Fitting a minibinder to carbon monoxide dehydrogenase subunit G

An arginine projects from a helix of the target, carbon monoxide dehydrogenase subunit G from a Halobacteriales archaeon, into a cluster of acidic side chains on an 87-residue minibinder. Nearby on the target lie a methionine, a histidine, several lysines and a nonpolar patch of valines and isoleucines. The structures and effects on binding described here are computed rather than measured, and are best read as plausible estimates.

Target sequence: MEFEGDILVPAERQFVFDEMQKPEMIQKILPNCESVEKVEDNKYVAVLNEKVSKISMKLETELELVEIRDPDLVKLTITGEAPGSNTSVQGTATFELSEEGQETRIQYTMDVEVSGKLASIGFRMIKHVAKKRIDEIGTNLQTVFQ

Starting binder sequence: GAEEFLRAADEFERLGLDNSVYSLGLDVAEAYRAGEKEVFPALFRFQLEFMLEELEKNREELKKDPEIFNRYYYPFLGFFKEMLREL

In silico complex, binder last:
């Protein structure tokens, strides 16, 4: 499933690029994020408290940076698992930063697949949930840089 | 009822209408026709509850198009509530 976003944040590009890689900022950007820990130079572990209707799960997520071009490009892989829920998530994300005056335009794309129990609820329903989470990332990016 | 909902869902899809909330009801229509209510009732209950929550959360936005709202919101809502009551 492919998603995209295009947002403007009121901060200069180098600052946005640097802040987006800090665990405490990643925690504020990720929807429903309980914790983020940087475990290697290019790798983070995050815990998300996901809820879809009456199903709640703790999604243990690994983010790995696979391409970094300072100050304008970050690519990462996403691997998430919910122990006991037989649900997993895999994907990639690309964030491209460009200058607009003293502000930064962030164009991002995500390719995400959900498998296991949660995937069985229906293709349109899963896509709808994923889109809401990915739109929340854009909203949170705008909020944290205000 | 089921006949009214399925006809509304088929019409919505045939006309190529672009509404992310009503489009979710197409998953329920497919599941119902496949016999999911009888074979996997817990999954069907979850899908009905998901739909009721989405219809509720988006009610005010959906009302902004009153013709579409009257044509799809009420037939969808009525069916989902009826099916949930039967489970």
């Amino acid at each position: 499933m492919e998603f995209e976003g295009d947002i403007l944040v009121p901060a200069e590009r180098q600052f946005v690029f640097d802040e987006m890689q800090k665990p405490e900022m990643i925690q504020k950007i990720l929807p429903n994020c309980e914790s983020v820990e940087k475990v290697e130079d290019n790798k983070y572990v995050a815990v998300l408290n996901e809820k879809v209707s009456k199903i709640s799960m703790k999604l243990e997520t690994e983010l790995e940076l696979v391409e970094i071009r300072d100050p304008d490009l970050v690519k990462l892989t996403i691997t998430g698992e919910a122990p006991g829920s037989n649900t997993s998530v895999q994907g990639t994300a690309t964030f491209e930063l460009s200058e607009e005056g003293q502000e930064t335009r962030i164009q991002y794309t995500m390719d995400v697949e959900v498998s296991g129990k949660l995937a069985s609820i229906g293709f349109r329903m899963i896509k709808h949930v994923a889109k809401k989470r990915i739109d929340e990332i854009g909203t949170n990016l705008q909020t944290v840089f205000q | 009822g089921a006949e009214e909902f399925l006809r509304a869902a088929d019409e919505f899809e045939r006309l190529g209408l672009d509404n992310s909330v009503y489009s979710l009801g197409l998953d329920v229509a497919e599941a119902y026709r496949a016999g999911e209510k009888e074979v996997f009732p817990a999954l069907f209950r979850f899908q009905l509850e998901f739909m009721l929550e989405e219809l509720e959360k988006n009610r005010e936005e959906l009302k902004k198009d009153p013709e579409i709202f009257n044509r799809y919101y009420y037939p969808f809502l009525g069916f989902f509530k009826e099916m949930l009551r039967e489970l």

The arginine is target Arg124, and at the start it forms salt bridges with binder Glu13, Asp27 and Glu30. The binder's third helix lies across target residues 52 to 55 and the helical face running from Ile121 to Lys132. Each design makes one substitution in the best binder so far, called the incumbent, and is compared with it.

The first design, L17D, replaces a binder loop leucine that has no lasting contact with the target. The predicted effect is strongly favorable, and the design becomes the incumbent. Asp17 makes no lasting contact either, while target Met125 now rests against binder Asp27 instead of Leu24. These contacts do not explain so large a gain, although added negative charge may suit a site rich in basic residues.

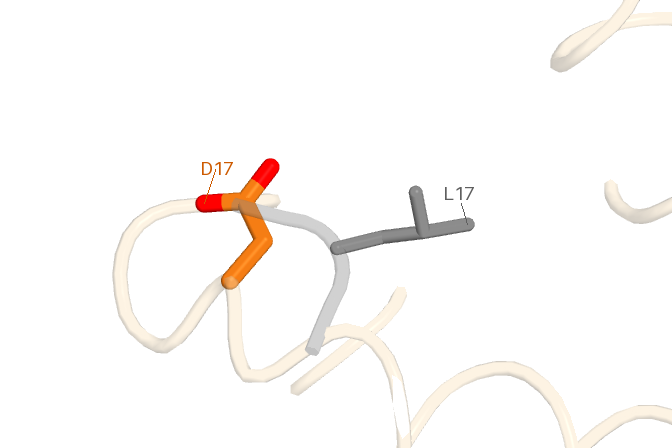
L17D is shown with the old side chain gray and the new one orange; target residues, blue in close-ups, are too distant to appear here. Only one of the repeated predictions is pictured each time, with dashes for its possible hydrogen bonds; the text counts only contacts that most of the models share.

F46Y adds a hydroxyl to a ring in the binder's third helix that lies against target Val52, Ser53, Ile55 and Ile121. The prediction flags a steep drop in affinity, so Phe46 stays. Tyr46 keeps only Ile55, and binder Glu53 loses its hydrogen bond to target Ser53. This largely nonpolar patch probably cannot accommodate the hydroxyl without displacing the ring.

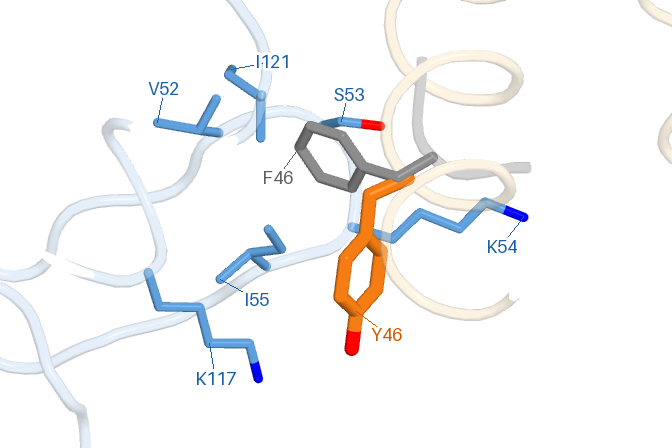
F46Y is shown with target Val52, Ser53, Lys54, Ile55, Lys117 and Ile121.

One turn along, F50L replaces the binder phenylalanine that touches target Val52, Met125, His128 and Val129. Computed affinity turns out much lower, and the design is set aside. Leu50 reaches only Met125. Leucine is also hydrophobic, but apparently lacks the reach and broad face needed to span the target's strand and helix.

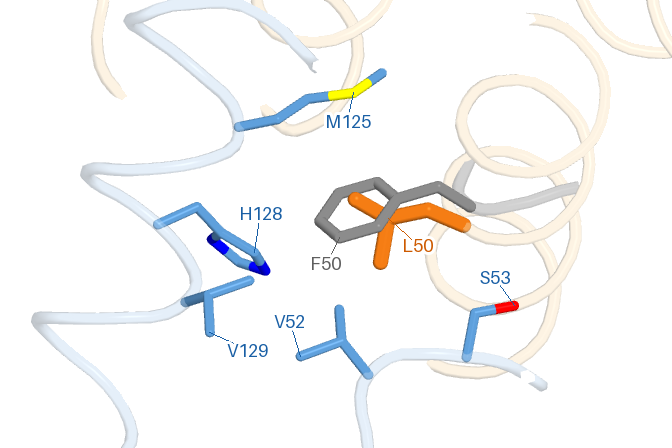
F50L is shown with target Val52, Ser53, Met125, His128 and Val129.

Q47T alters a third-helix glutamine that hydrogen bonds to the backbone of target Ile121 and nestles against Ile121 and Met125. Taken alone, this variant is expected to bind far less tightly than the incumbent, and is dropped. Thr47 has no persistent partner on the target, and the salt bridge from binder Glu49 to target Lys54 disappears. Threonine is probably too short to carry a polar group across to that backbone.

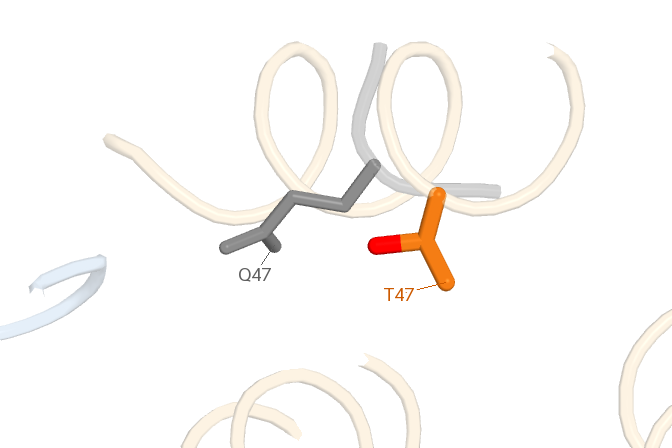
Q47T is shown with the old binder laid onto the new pose, with no target residue near enough to draw.

In the binder's second helix, L24P replaces a leucine resting on target Arg124 and His128. Predicted affinity goes up, and this design, which also carries L17D, becomes the incumbent. Pro24 keeps those partners and adds Met125. In the preceding binder loop, Asp18 gains a salt bridge to target Lys127, and Asn19 meets target Lys131. Proline restricts the backbone and is often tolerated near the start of a helix, so its compact ring may let helix and loop settle closer to the target.

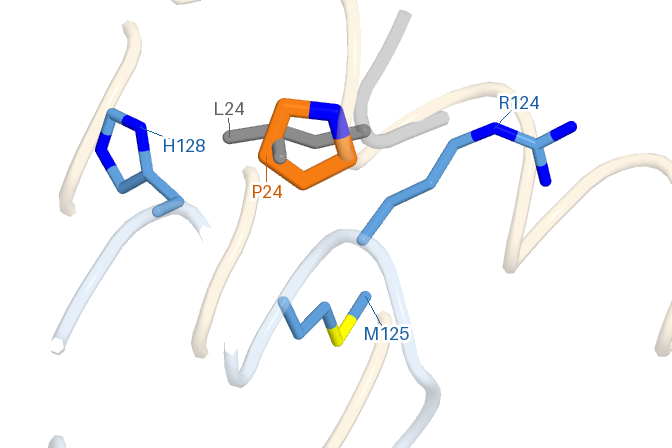
L24P is shown with target Arg124, Met125 and His128.

E54D shortens a third-helix glutamate that both lies against target His128 and hydrogen bonds to it. The substitution undermines the modelled interaction, so Glu54 is retained. Asp54 keeps the hydrogen bond and gains a salt bridge to target Lys132, but no longer packs against the histidine. The new charge pair seems not to repay the lost fit of the longer side chain.

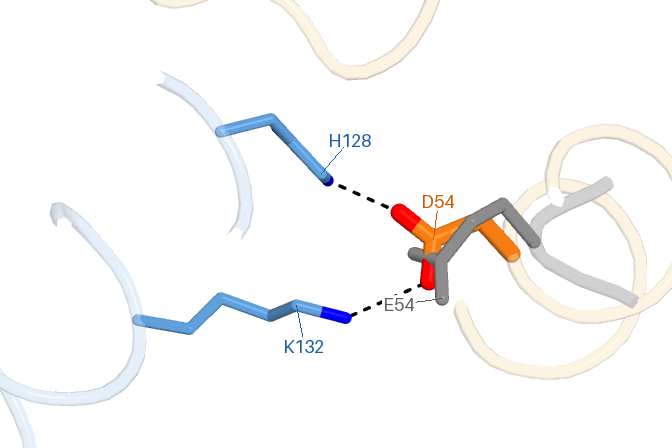
E54D is shown with target His128 and Lys132.

F46Q puts an amide in place of the binder ring that covers target Val52, Ser53, Ile55 and Ile121. The predicted effect is unfavorable, and the incumbent stands. Gln46 touches only Ile55. Binder Phe50 picks up target Ser53, but binder Glu53 lets go of that serine and binder Leu43 leaves target Ile121. Together with the tyrosine result, this suggests that the patch prefers a wholly nonpolar partner.

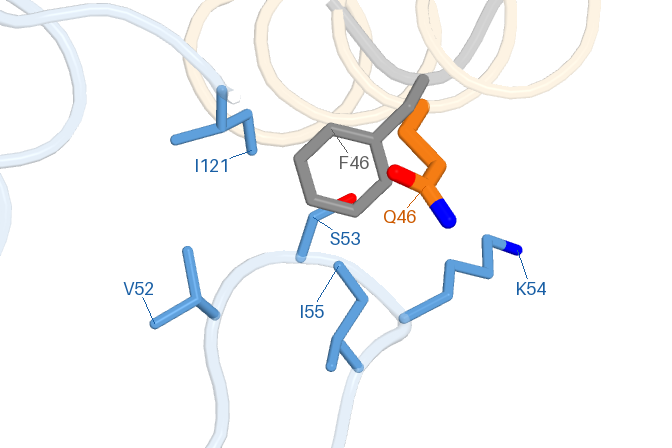
F46Q is shown with target Val52, Ser53, Lys54, Ile55 and Ile121.

R45K exchanges basic residues at a third-helix position with no sustained target contact. Predicted affinity registers as essentially flat, and Arg45 stays. Lys45 also remains clear of the target, and keeping the same charge outside the interface presumably changes little.

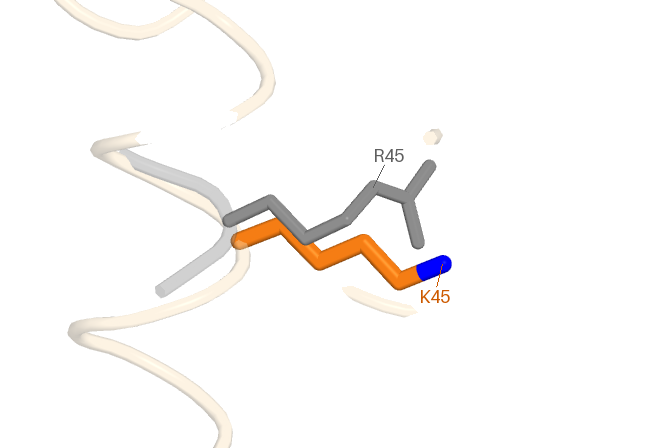
R45K is shown with no target residue close enough to draw.

P24R places a long, charged side chain where the binder's proline meets target Arg124, Met125 and His128. Computed affinity turns out far lower, so the proline is kept. Arg24 still touches Arg124 and His128, and even hydrogen bonds to the histidine, but loses Met125. The binder loop gives up target Lys127 and Lys131, and binder Phe50 parts from His128. Bulk and positive charge beside the target's own arginine probably push the surfaces apart.

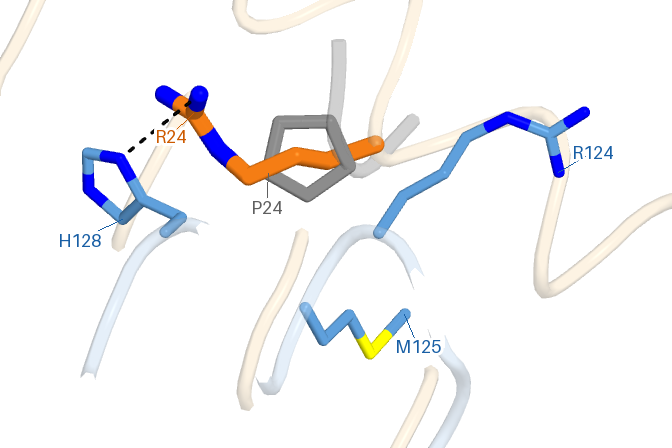
P24R is shown with target Arg124, Met125 and His128.

D27N removes a charge from the binder's second helix. In the incumbent, Asp27 sits against target Gly122, Arg124 and Met125, hydrogen bonds to the backbone of Phe123, Arg124 and Met125, and forms a salt bridge with Arg124. By prediction, this variant may well bind less tightly, and it is not adopted. Asn27 preserves the packing but loses the salt bridge and the bond to Phe123, while binder Asp18 separates from target Lys127. A carboxylate likely fits best because both oxygens can accept bonds from backbone NH groups at the start of the target helix, while its charge complements the arginine.

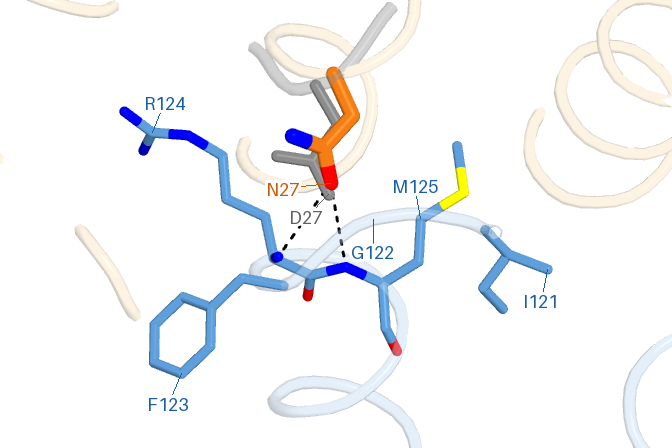
D27N is shown with target Ile121, Gly122, Phe123, Arg124 and Met125.

E54A trims to a methyl group the binder glutamate that packs and hydrogen bonds with target His128. Predicted affinity goes down sharply, and the incumbent remains. Ala54 makes no lasting contact, and the binder shifts on the target. Binder Asn19, Asp27 and Glu53 lose their packing against target Lys131, Met125 and Ser53, respectively. The hydrogen bond to His128, which aspartate could still make, may help hold the whole binder in position.

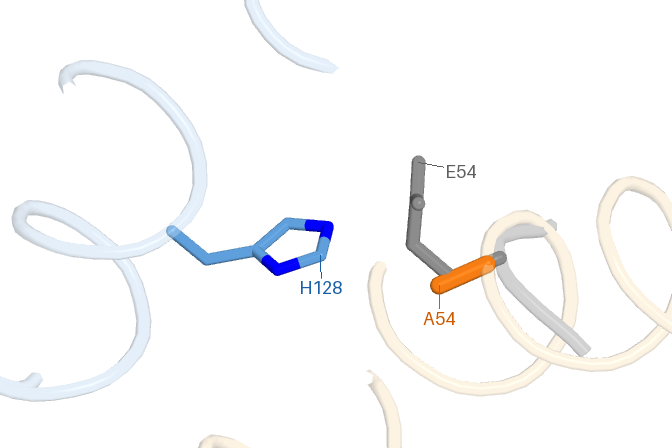
E54A is shown with target His128.

F50K introduces a positive charge where the binder's ring lies among target Val52, Met125, His128 and Val129. The modelled interaction is severely undermined, and the substitution is discarded. No reliable arrangement of the complex emerges, so new contacts cannot be assigned. The cost of burying a charge among mostly nonpolar groups is a likely cause.

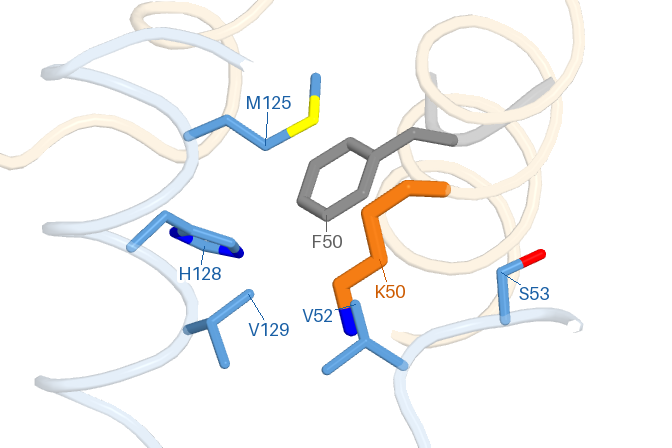
F50K is shown with target Val52, Ser53, Met125, His128 and Val129.

S23N enlarges a second-helix serine that only grazes target Arg124. No appreciable effect on binding is predicted, and Ser23 stays. Asn23 brushes the arginine just as lightly, suggesting that this position lies at the margin of the interface.

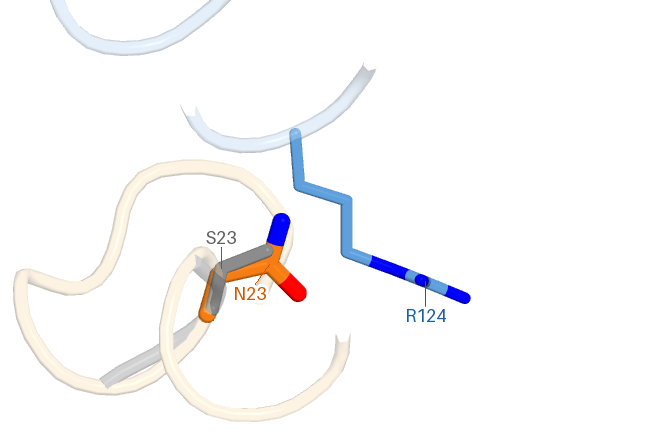
S23N is shown with target Arg124.

N19W puts a large aromatic group in the binder loop, where asparagine leans on target Lys131. Predicted affinity reads as roughly level, so the incumbent is kept. Trp19 retains Lys131 and also reaches target Phe3 and Lys127. The wider contact brings no evident benefit, perhaps because it forms at an exposed edge.

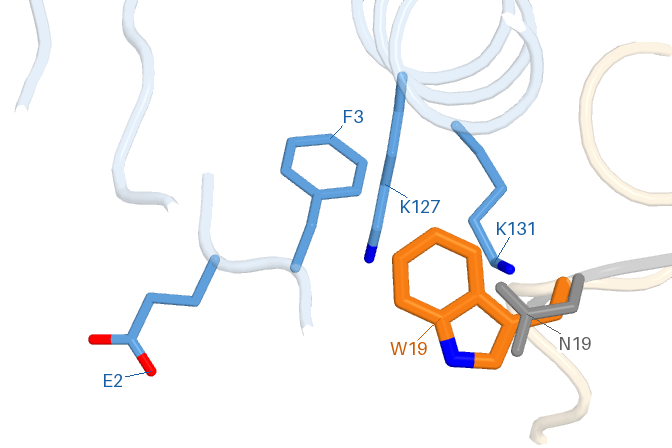
N19W is shown with target Glu2, Phe3, Lys127 and Lys131.

N19E replaces the same asparagine, next to target Lys131, with an acid. Computed affinity turns out about unchanged, and the substitution is not carried forward. Glu19 lies against the lysine without forming a salt bridge. Opposite charges may gain little from being neighbors when water can surround both.

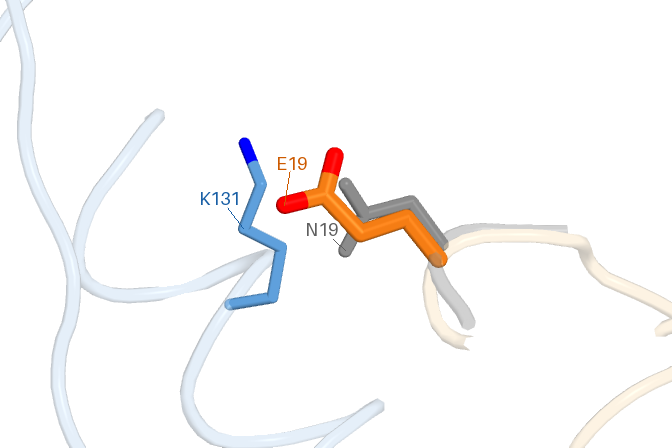
N19E is shown with target Lys131.

N19Q lengthens the binder amide beside target Lys131 by one methylene. This variant is expected to bind about as tightly as the incumbent, which keeps its place. Gln19 touches the same lysine, and the position appears indifferent to the sizes and charges tried.

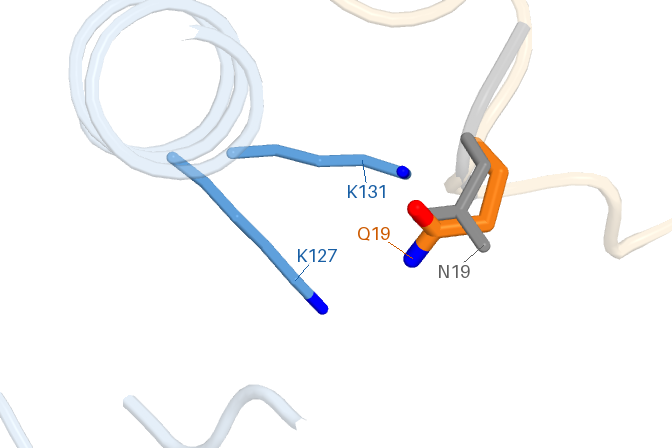
N19Q is shown with target Lys127 and Lys131.

D27L puts a nonpolar side chain in place of the binder aspartate that pairs with target Arg124 and bonds to the backbone from Phe123 to Met125. Predicted affinity falls steeply, so Asp27 is retained. The binder can no longer be placed on the target with any certainty. Leucine resembles aspartate in shape, but probably shields those backbone groups from water without supplying the hydrogen bonds that asparagine partly preserves.

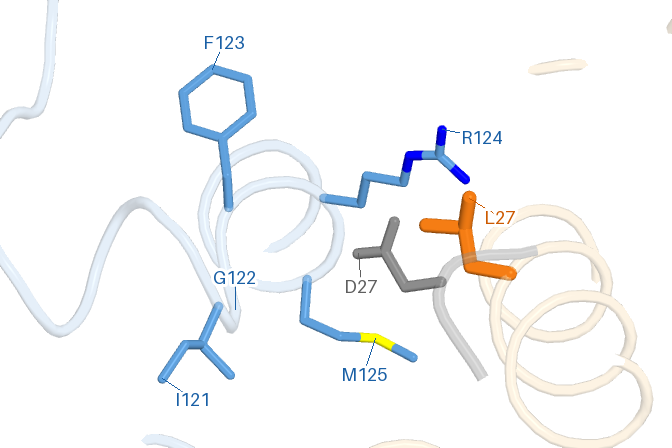
D27L is shown with target Ile121, Gly122, Phe123, Arg124 and Met125.

F50M offers a flexible hydrophobic chain in place of the binder ring that contacts target Val52, Met125, His128 and Val129. The change weakens the modelled interaction, and Phe50 stays. Met50 touches only Ser53 and Met125, and the salt bridge from binder Asp18 to target Lys127 is lost. As with leucine, hydrophobic character seems insufficient without the ring's shape.

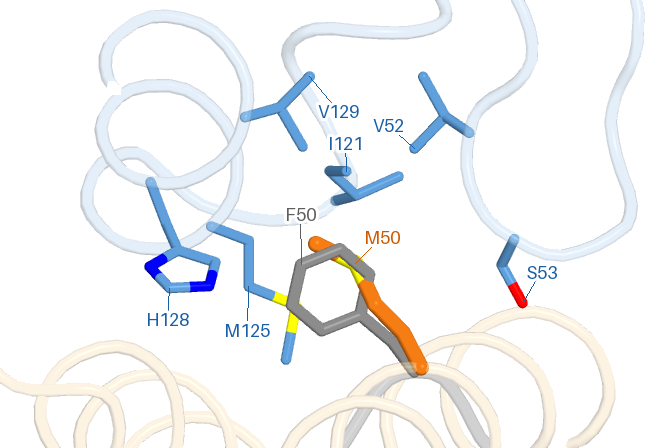
F50M is shown with target Val52, Ser53, Ile121, Met125, His128 and Val129.

The best design overall is L17D/L24P. It is predicted to bind far better than the starting binder, and its interface is modelled with confidence.

Final binder sequence: GAEEFLRAADEFERLGDDNSVYSPGLDVAEAYRAGEKEVFPALFRFQLEFMLEELEKNREELKKDPEIFNRYYYPFLGFFKEMLREL

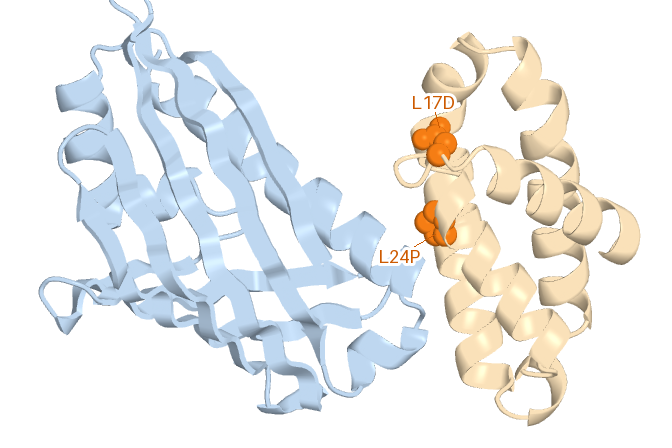
The whole final complex is shown with the target pale blue, the binder pale orange and the substituted side chains, Asp17 and Pro24, as orange spheres.

Against this target, the predictions favor a binder that combines well-placed acids with closely fitted aromatic rings. Binder position 27 calls for aspartate, which engages both target Arg124 and the surrounding backbone, while binder Glu13 and Glu30 also pair with the arginine. Positions 46 and 50 favor phenylalanine over every alternative tried, covering the nonpolar surface from target Val52 and Ile55 to Ile121, Met125 and Val129. Binder Gln47 and Glu54 appear to need their full length to fit against target Ile121 and His128, respectively. Compact proline is preferred at binder position 24, and aspartate at 17 is favored despite having no lasting target contact.

The predictions argue against positive side chains at binder positions 24 and 50, polar groups at 46, loss of the ring at 50, loss of the charge at 27, and shortening at 47 or 54. Binder positions 19, 23 and 45 tolerate the substitutions tried but gain nothing from them.